# Side-chain replacements in an antibody Fv against an archaeal 4VR protein

The starting design is an antibody Fv with no reliably modelled position on its target, an archaeal 4-vinyl reductase (4VR) domain-containing protein. All structures and binding effects here are model predictions, and experiments could show otherwise.

Target: MSKAVINILKENEARFGIEGQKAVNDALIKTGYDMGRQIAKNVEIPSDVSDVEIMSFLGTIINTQSWTSIEAPKIDNMDACSFKILWCPLQDVYSAFDCRVQRYLVQGIINYFREHVLSSDFQVEFKSTIPSGAEVCQFVIERKKPGESEDKWEVYSKLLERKALKRLKERKNID

Starting design: VH: QVQLVQSGAEVKKPGASVKVSCETSGYTDTKYHVSWVRQAPGHGLEWMGWIFPSDGETNYAQKLQGRVTMTTDTSTSTAYMELRSLRSDDTAVYYCARSRSARQGFDYWGQGTLVTVSS VL: DIQMTQSPSSVSASVGDRVTITCRASQGIGDNLAWFQHKPGKAPKLLIYAASRLHSGVPSRFSGSGSGTDFTLTISSLQPEDFATYYCQQSTYSSSTFGQGTRLEIK

Folding the sequences together gives this model.
Amino acid sequence: MSKAVINILKENEARFGIEGQKAVNDALIKTGYDMGRQIAKNVEIPSDVSDVEIMSFLGTIINTQSWTSIEAPKIDNMDACSFKILWCPLQDVYSAFDCRVQRYLVQGIINYFREHVLSSDFQVEFKSTIPSGAEVCQFVIERKKPGESEDKWEVYSKLLERKALKRLKERKNID
Amino acid sequence: QVQLVQSGAEVKKPGASVKVSCETSGYTDTKYHVSWVRQAPGHGLEWMGWIFPSDGETNYAQKLQGRVTMTTDTSTSTAYMELRSLRSDDTAVYYCARSRSARQGFDYWGQGTLVTVSS
Amino acid sequence: DIQMTQSPSSVSASVGDRVTITCRASQGIGDNLAWFQHKPGKAPKLLIYAASRLHSGVPSRFSGSGSGTDFTLTISSLQPEDFATYYCQQSTYSSSTFGQGTRLEIK
């Protein structure tokens, strides 16, 4: 399924440039938001869990639904939890840029929880990915610092999107 | 500056309905919950529910389920709380308050609206 | 539902005194607790959220502590403007409850 989504994203980028890219990203965020709503309504969240424990649980659900092989979540401290993805079914077909699809789905889920469930904002950072040459994918879900307006992943995702458009333009010029 | 301004006091008979308004200003209302809290004379505070203006999603206190409806009009930045089938023990001051999420504190409150239910 | 029980129901104290108000939850709520000050004729005012975090603009003489089921609000040096009723509140995604209140009277 992720292969189909990345092909749709790339086709929209090729035909419509930045507007096509934005349309697919917005749809992924909306899909993630609706997934977050379903999780919150269907799962009874205990009254005594912390925000980081909620995010750890959420990370486990997301990775289980993605058919990835993961280690159990590690709560690093009151502000962060981390995961390792030991094997990904798309690791041999994805480029480093293609992991951005999962990023936008996850962002949507986090947006719902931030708005309705959590007491603070959290962000996701991929420390390493198998498509980029690492032995494992490793990511961290961490509390945003006071005053931090954009998350680290959003800034990085915008950079990757600009690079993708630039490479598409360069490929047309070479051919 | 953040403001929540509520409609004026109301007197109602048992069995009627009341709709209290809460006009918000000084912030982006689509990013905050609006909760409703009431206080009967001689009693403490009682949470009634919340609404998220961006999509109209609501959660109501179980005690009030079926009698309360919360809505918003984003074009006027106004939240509404309607309580139906009024009883004398619904006499209270009704407050709206905002929060970033259902689990964060209520940092700004409306001035309160007295609703009196008497025969 | 989670019941919140405050004690004492009222307290009389002098300016400069240290005052402690307690709140007990009927089951564990982690640190999901807020404290409010409510004066007659005014809207409630947020003091503390997440059990111990001071809300912006609240004097540092107010502090909160506790986790799980037992929580306290402390006023380290009571001022004349602190005469009010104080409420604790727990919140979850689907519900919220307040304590019954503690009235603080200045001698």

Numbering is sequential along each chain. Each variant is compared with the baseline, the best design up to that point.

## Phenylalanine in place of light-chain Tyr93

Phenylalanine at this CDR-L3 position gives a predicted loss and is dropped. It keeps the ring and removes the hydroxyl, but neither design has a settled pose, so contacts cannot explain the result.

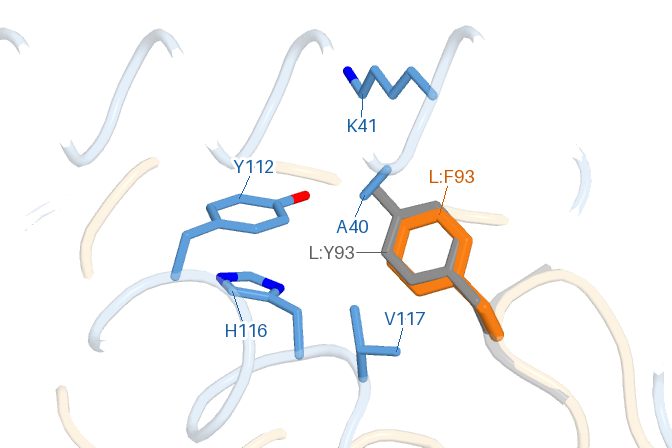
Phenylalanine (orange) replaces light-chain Tyr93 (gray), with target Tyr112, His116 and Val117 among the residues in blue. Dashes in these pictures mark polar contacts in a single prediction; some don't hold up in repeat predictions, and the text doesn't count them.

## Arginine in place of heavy-chain Phe52, isoleucine in place of light-chain Tyr93

Replacing these aromatic residues in CDR-H2 and CDR-L3 also brings a predicted loss. The pose remains unresolved and the two effects cannot be separated. The starting design stays the baseline.

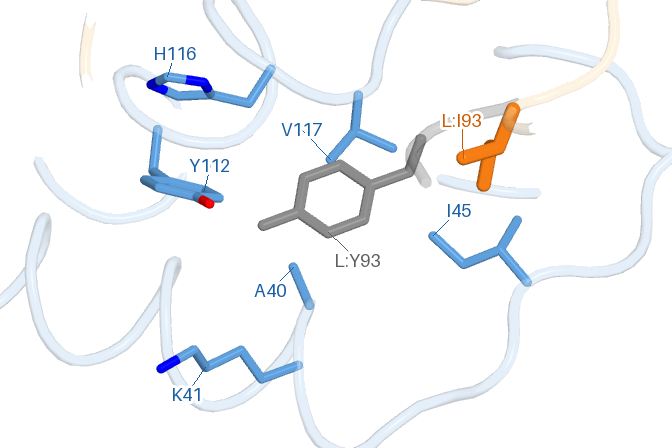
Isoleucine replaces light-chain Tyr93, shown with target Ile45, Tyr112, His116 and Val117.

## Threonine in place of heavy-chain Ser101, asparagine in place of light-chain Ser94

This pair yields a predicted gain and becomes the baseline. The Fv now adopts a defined pose. In CDR-H3, Thr101 lies against target Glu115, His116 and Leu118 and hydrogen-bonds to the Leu118 backbone. Threonine keeps serine's hydroxyl and adds a methyl group, which may suit a site offering both packing and a polar partner. Asn94 in CDR-L3 makes no lasting target contact, although an indirect contribution is possible.

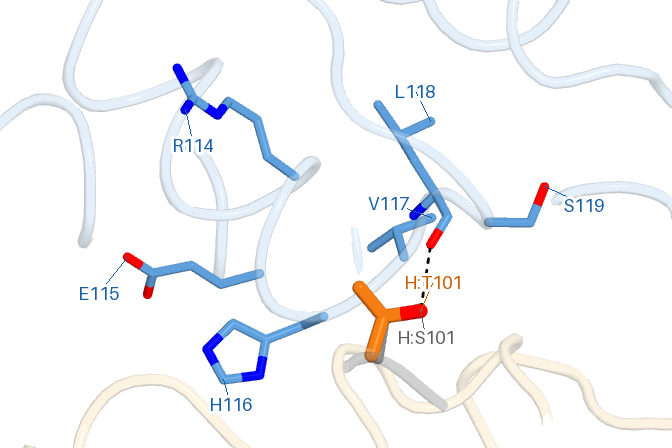
Threonine replaces heavy-chain Ser101, shown with target Arg114 through Ser119.

## Isoleucine in place of heavy-chain Val34, leucine in place of light-chain Gly30

A predicted gain follows from these two replacements, and both are kept. In CDR-L1, Gly30 only grazes target Ser47 and Asp48, whereas leucine rests against the loop at Asp48, Val49 and Ser50. Burying more surface there is a plausible cause. Position 34 in CDR-H1 has no persistent target contact with either residue, and its share is unknown.

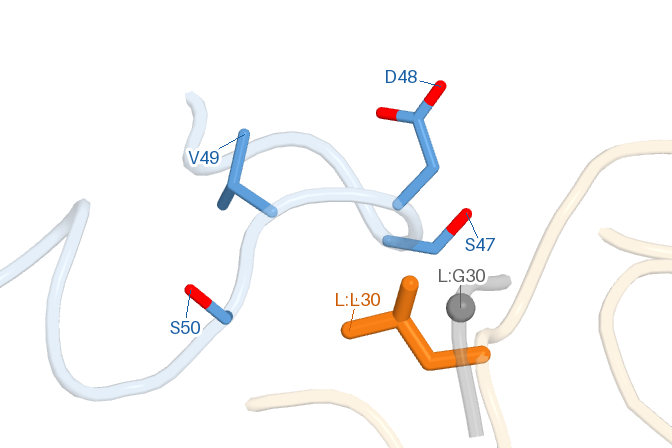
Leucine replaces light-chain Gly30, shown with target Ser47 through Ser50.

## Aspartate in place of light-chain Thr92

Aspartate at this CDR-L3 position produces a predicted gain and enters the baseline. Threonine brushes target Ser47, and aspartate only lightly meets Ile45 and Ser47. The clearer changes lie elsewhere: heavy-chain Lys31 now packs against target Glu115, while heavy-chain Arg103 hydrogen-bonds to the backbone of target Pro46 and packs against Leu118. The benefit may therefore come from how the neighboring loops settle.

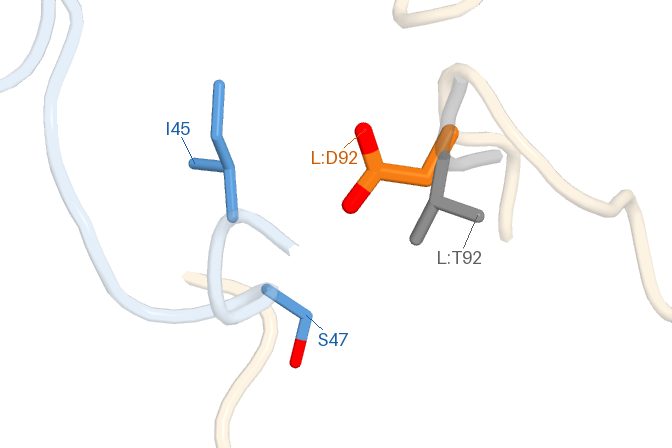
Aspartate replaces light-chain Thr92, shown with target Ile45 and Ser47.

## Aspartate in place of light-chain Gly28, serine in place of light-chain Asn94

The predicted loss from this pair is large, and both replacements are rejected. The defined pose disappears. In the baseline, the backbone of Gly28 in CDR-L1 hydrogen-bonds to target Ser47 and to the backbone of Asp48. Aspartate could crowd this close approach and repel Asp48. However, the return to Ser94 also undoes half of the change that first gave a pose, so either replacement may be responsible.

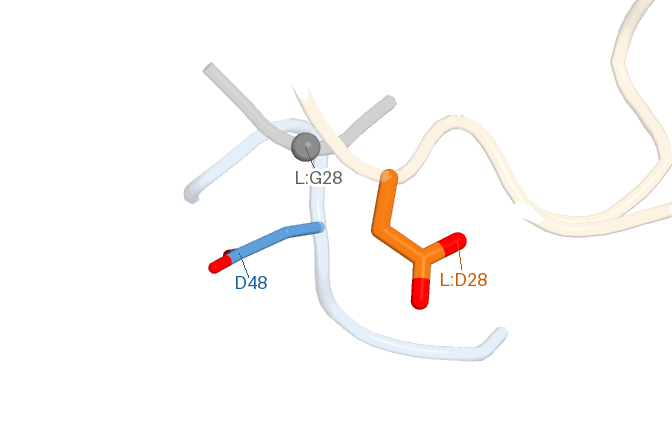
Aspartate replaces light-chain Gly28, shown with target Asp48.

## Leucine in place of heavy-chain Phe52, proline in place of light-chain Gly28

Together these cause a large predicted loss, leaving the baseline unchanged. Phe52 packs against target Glu115 and His116, but leucine reaches only His116. Pro28 keeps the hydrogen bond to target Ser47 and touches Asp48, yet loses the backbone pairing with it, consistent with proline's lack of an amide hydrogen.

Heavy-chain Asp55 also loses its salt bridge to target Arg37. New contacts, from heavy-chain Glu57 to target His116 and from light-chain Gln27 to target Ser47, apparently do not compensate.

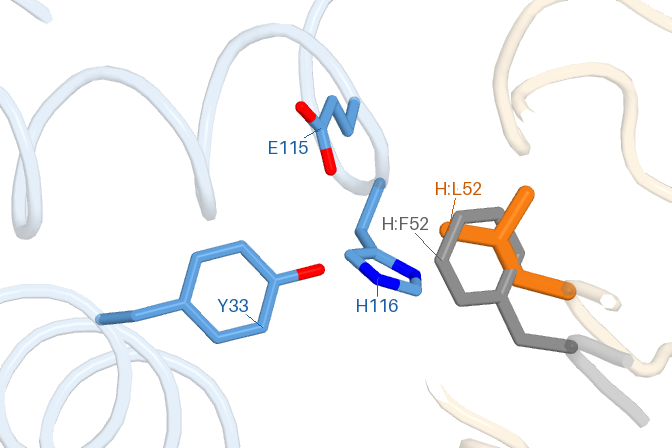
Leucine replaces heavy-chain Phe52, shown with target Tyr33, Glu115 and His116.

## Asparagine in place of light-chain Tyr93

On its own, asparagine here leads to a large predicted loss and is discarded. The baseline tyrosine packs against target Ala40, Lys41, Tyr112, His116 and Val117 and hydrogen-bonds to Tyr112. With asparagine, the Fv no longer has a reliable pose. A short amide probably cannot fill this space between helices. The earlier predicted loss with phenylalanine hints that the hydroxyl matters too, though that comparison lacked a defined pose.

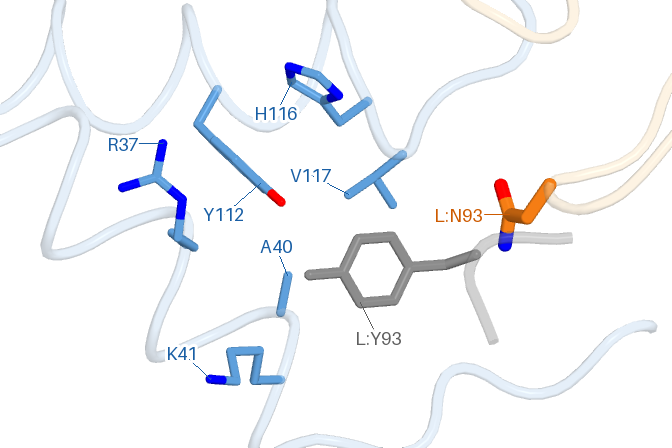
Asparagine replaces light-chain Tyr93, shown with target Arg37, Ala40, Lys41, Tyr112, His116 and Val117.

## Methionine in place of heavy-chain Pro53

Methionine in CDR-H2 registers a predicted gain and is carried forward. Neither residue holds a contact with the target, so the interface offers no direct explanation. Removing proline's constraint might help position neighboring heavy-chain Phe52 and Asp55.

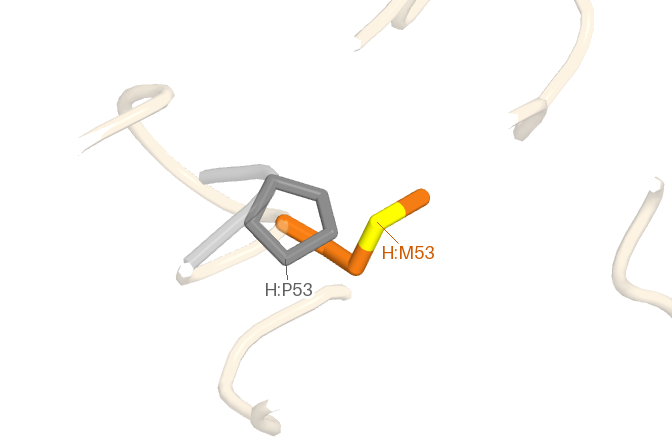
Methionine replaces heavy-chain Pro53, with no target residue near enough to be drawn.

## Valine in place of heavy-chain Thr101, serine in place of light-chain Asp92

This variant shows a predicted loss and is set aside. Valine resembles threonine in shape but has no hydroxyl. It keeps the contact with target Glu115 while losing the His116 packing and the hydrogen bond to the Leu118 backbone. Ser92 merely skims target Ser47.

Heavy-chain Arg103 loses its bond to target Pro46 and its packing with Ser119, and light-chain Gly28 loses its bond to target Ser47. The Pro46 bond arrived with Asp92, so both replacements may contribute.

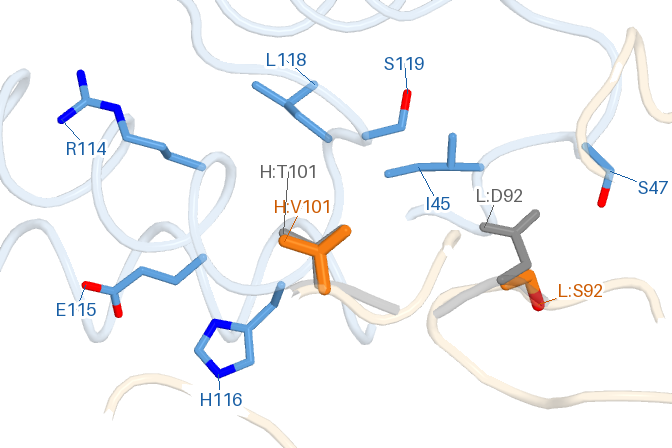
Valine replaces heavy-chain Thr101 and serine replaces light-chain Asp92, shown with target Ile45, Ser47, Glu115, His116 and Leu118.

## Proline in place of heavy-chain Gly105

With proline in CDR-H3 comes a predicted gain, and the variant becomes the baseline. The position makes no stable target contact before or after. Proline may stiffen the loop that presents heavy-chain Thr101 through Gln104, but the contacts do not establish this.

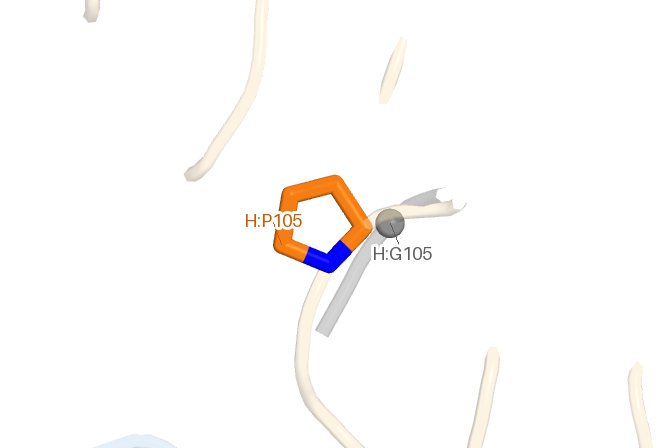
Proline replaces heavy-chain Gly105, with no target residue within drawing range.

## Leucine in place of heavy-chain Phe52

Leucine alone results in a predicted loss, so phenylalanine stays. Again it retains target His116 and loses Glu115, suggesting that the broader ring is better at spanning both. Heavy-chain Arg103 gains a salt bridge to target Asp51 and packing with Leu118, which appear insufficient. The loss is smaller than when light-chain Pro28 accompanied it, which points to an added cost from that proline, although the baselines differ.

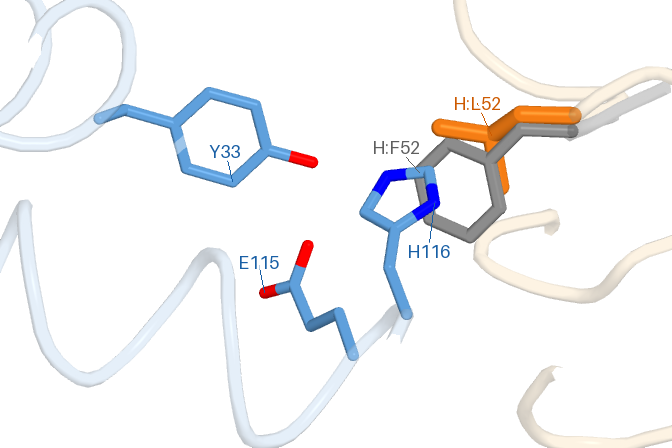
Leucine replaces heavy-chain Phe52, shown beside target Tyr33, Glu115 and His116.

## Alanine in place of heavy-chain His33, proline in place of heavy-chain Thr101

These replacements incur a large predicted loss and are not kept. His33 in CDR-H1 packs against and hydrogen-bonds to target His116, while alanine makes no sustained contact. Pro101 touches only target Leu118, giving up threonine's hydrogen bond and its packing with Glu115 and His116. Both positions thus release His116, a likely source of the loss. The backbone bonds from heavy-chain Thr58 to target Lys41 and from light-chain Gly28 to target Asp48 also disappear.

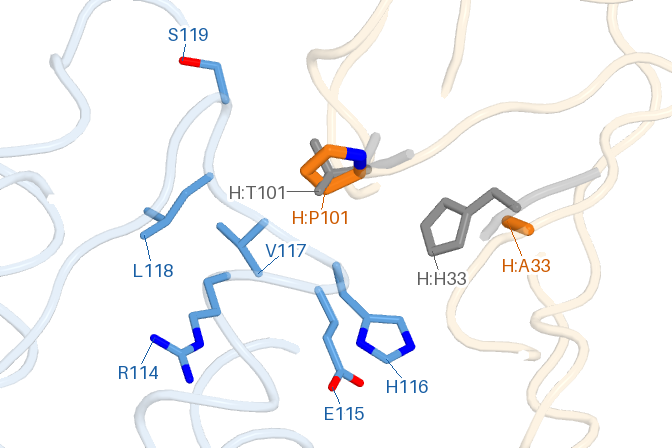
Proline replaces heavy-chain Thr101 and alanine replaces heavy-chain His33, shown with target Arg114 through Ser119.

## Proline in place of light-chain Asp92 and Tyr93

Adjacent prolines in CDR-L3 give a large predicted loss, and the baseline stands. Pro92 has no steady hold on the target, and Pro93 keeps only Val117 from tyrosine's broad patch. The missing ring and a constrained backbone could both contribute.

The heavy chain suffers too: Lys31 loses its packing with target Glu115, Thr58 its bond to Lys41, and Thr101 its packing with His116. Heavy-chain Arg103 gains target Asp51 and Leu118, again without rescuing the variant.

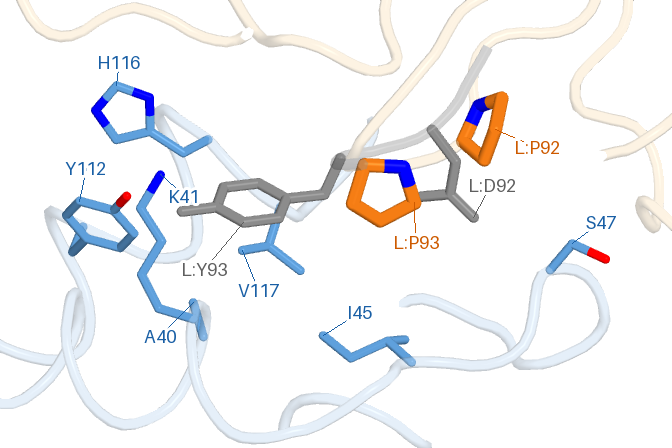
Prolines replace light-chain Asp92 and Tyr93, shown with target Lys41, Ile45, Ser47, Tyr112, His116 and Val117.

## The resulting design

The best design carries heavy-chain Ile34, Met53, Thr101 and Pro105 and light-chain Leu30, Asp92 and Asn94. It shows a large predicted gain over the start and has a confidently modelled interface.

Final design: VH: QVQLVQSGAEVKKPGASVKVSCETSGYTDTKYHISWVRQAPGHGLEWMGWIFMSDGETNYAQKLQGRVTMTTDTSTSTAYMELRSLRSDDTAVYYCARSRTARQPFDYWGQGTLVTVSS VL: DIQMTQSPSSVSASVGDRVTITCRASQGILDNLAWFQHKPGKAPKLLIYAASRLHSGVPSRFSGSGSGTDFTLTISSLQPEDFATYYCQQSDYNSSTFGQGTRLEIK

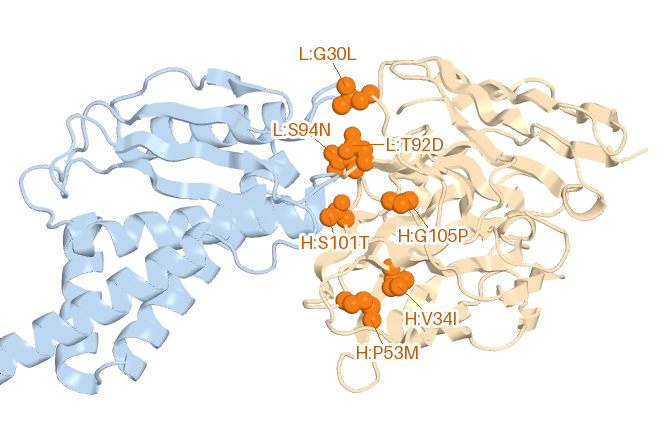
The final complex has the target in pale blue, the Fv in pale orange, and side chains that differ from the start as orange spheres.

## What the predictions favor against this target

The predictions favor a binder that surrounds target His116 and its neighbors. Light-chain position 93 prefers tyrosine, whose ring bridges the helices and whose hydroxyl can bond to target Tyr112. Heavy-chain position 52 prefers an aromatic ring spanning target Glu115 and His116, and heavy-chain position 101 suits threonine, which combines packing with a bond to the target Leu118 backbone. Heavy-chain His33, Trp50 and Ala102 also engage His116.

Around this center, charges are complementary: heavy-chain Lys31 pairs with target Glu115, heavy-chain Asp55 with target Arg37, and heavy-chain Glu57 with target Arg37 and Lys41. Heavy-chain Arg103 and Gln104 bond to the target backbone, the former at Pro46 and Val49 and the latter at Ser119. These positions are not varied, so their roles rest on modelled contacts alone.

Along the target's Ser47–Ser50 loop, the favored light chain has glycine at 28 for backbone bonding and leucine at 30 for packing, with both preferences inferred from paired replacements. Light-chain Asp92 and heavy-chain Met53 and Pro105 each bring a predicted gain with little or no direct contact.

The predictions argue against shrinking the aromatic residues, removing hydrogen-bonding groups around target His116, or placing proline or aspartate at light-chain 28. Every variant that puts proline at a contacting position shows a large predicted loss, and new contacts elsewhere do not make up for a weakened center.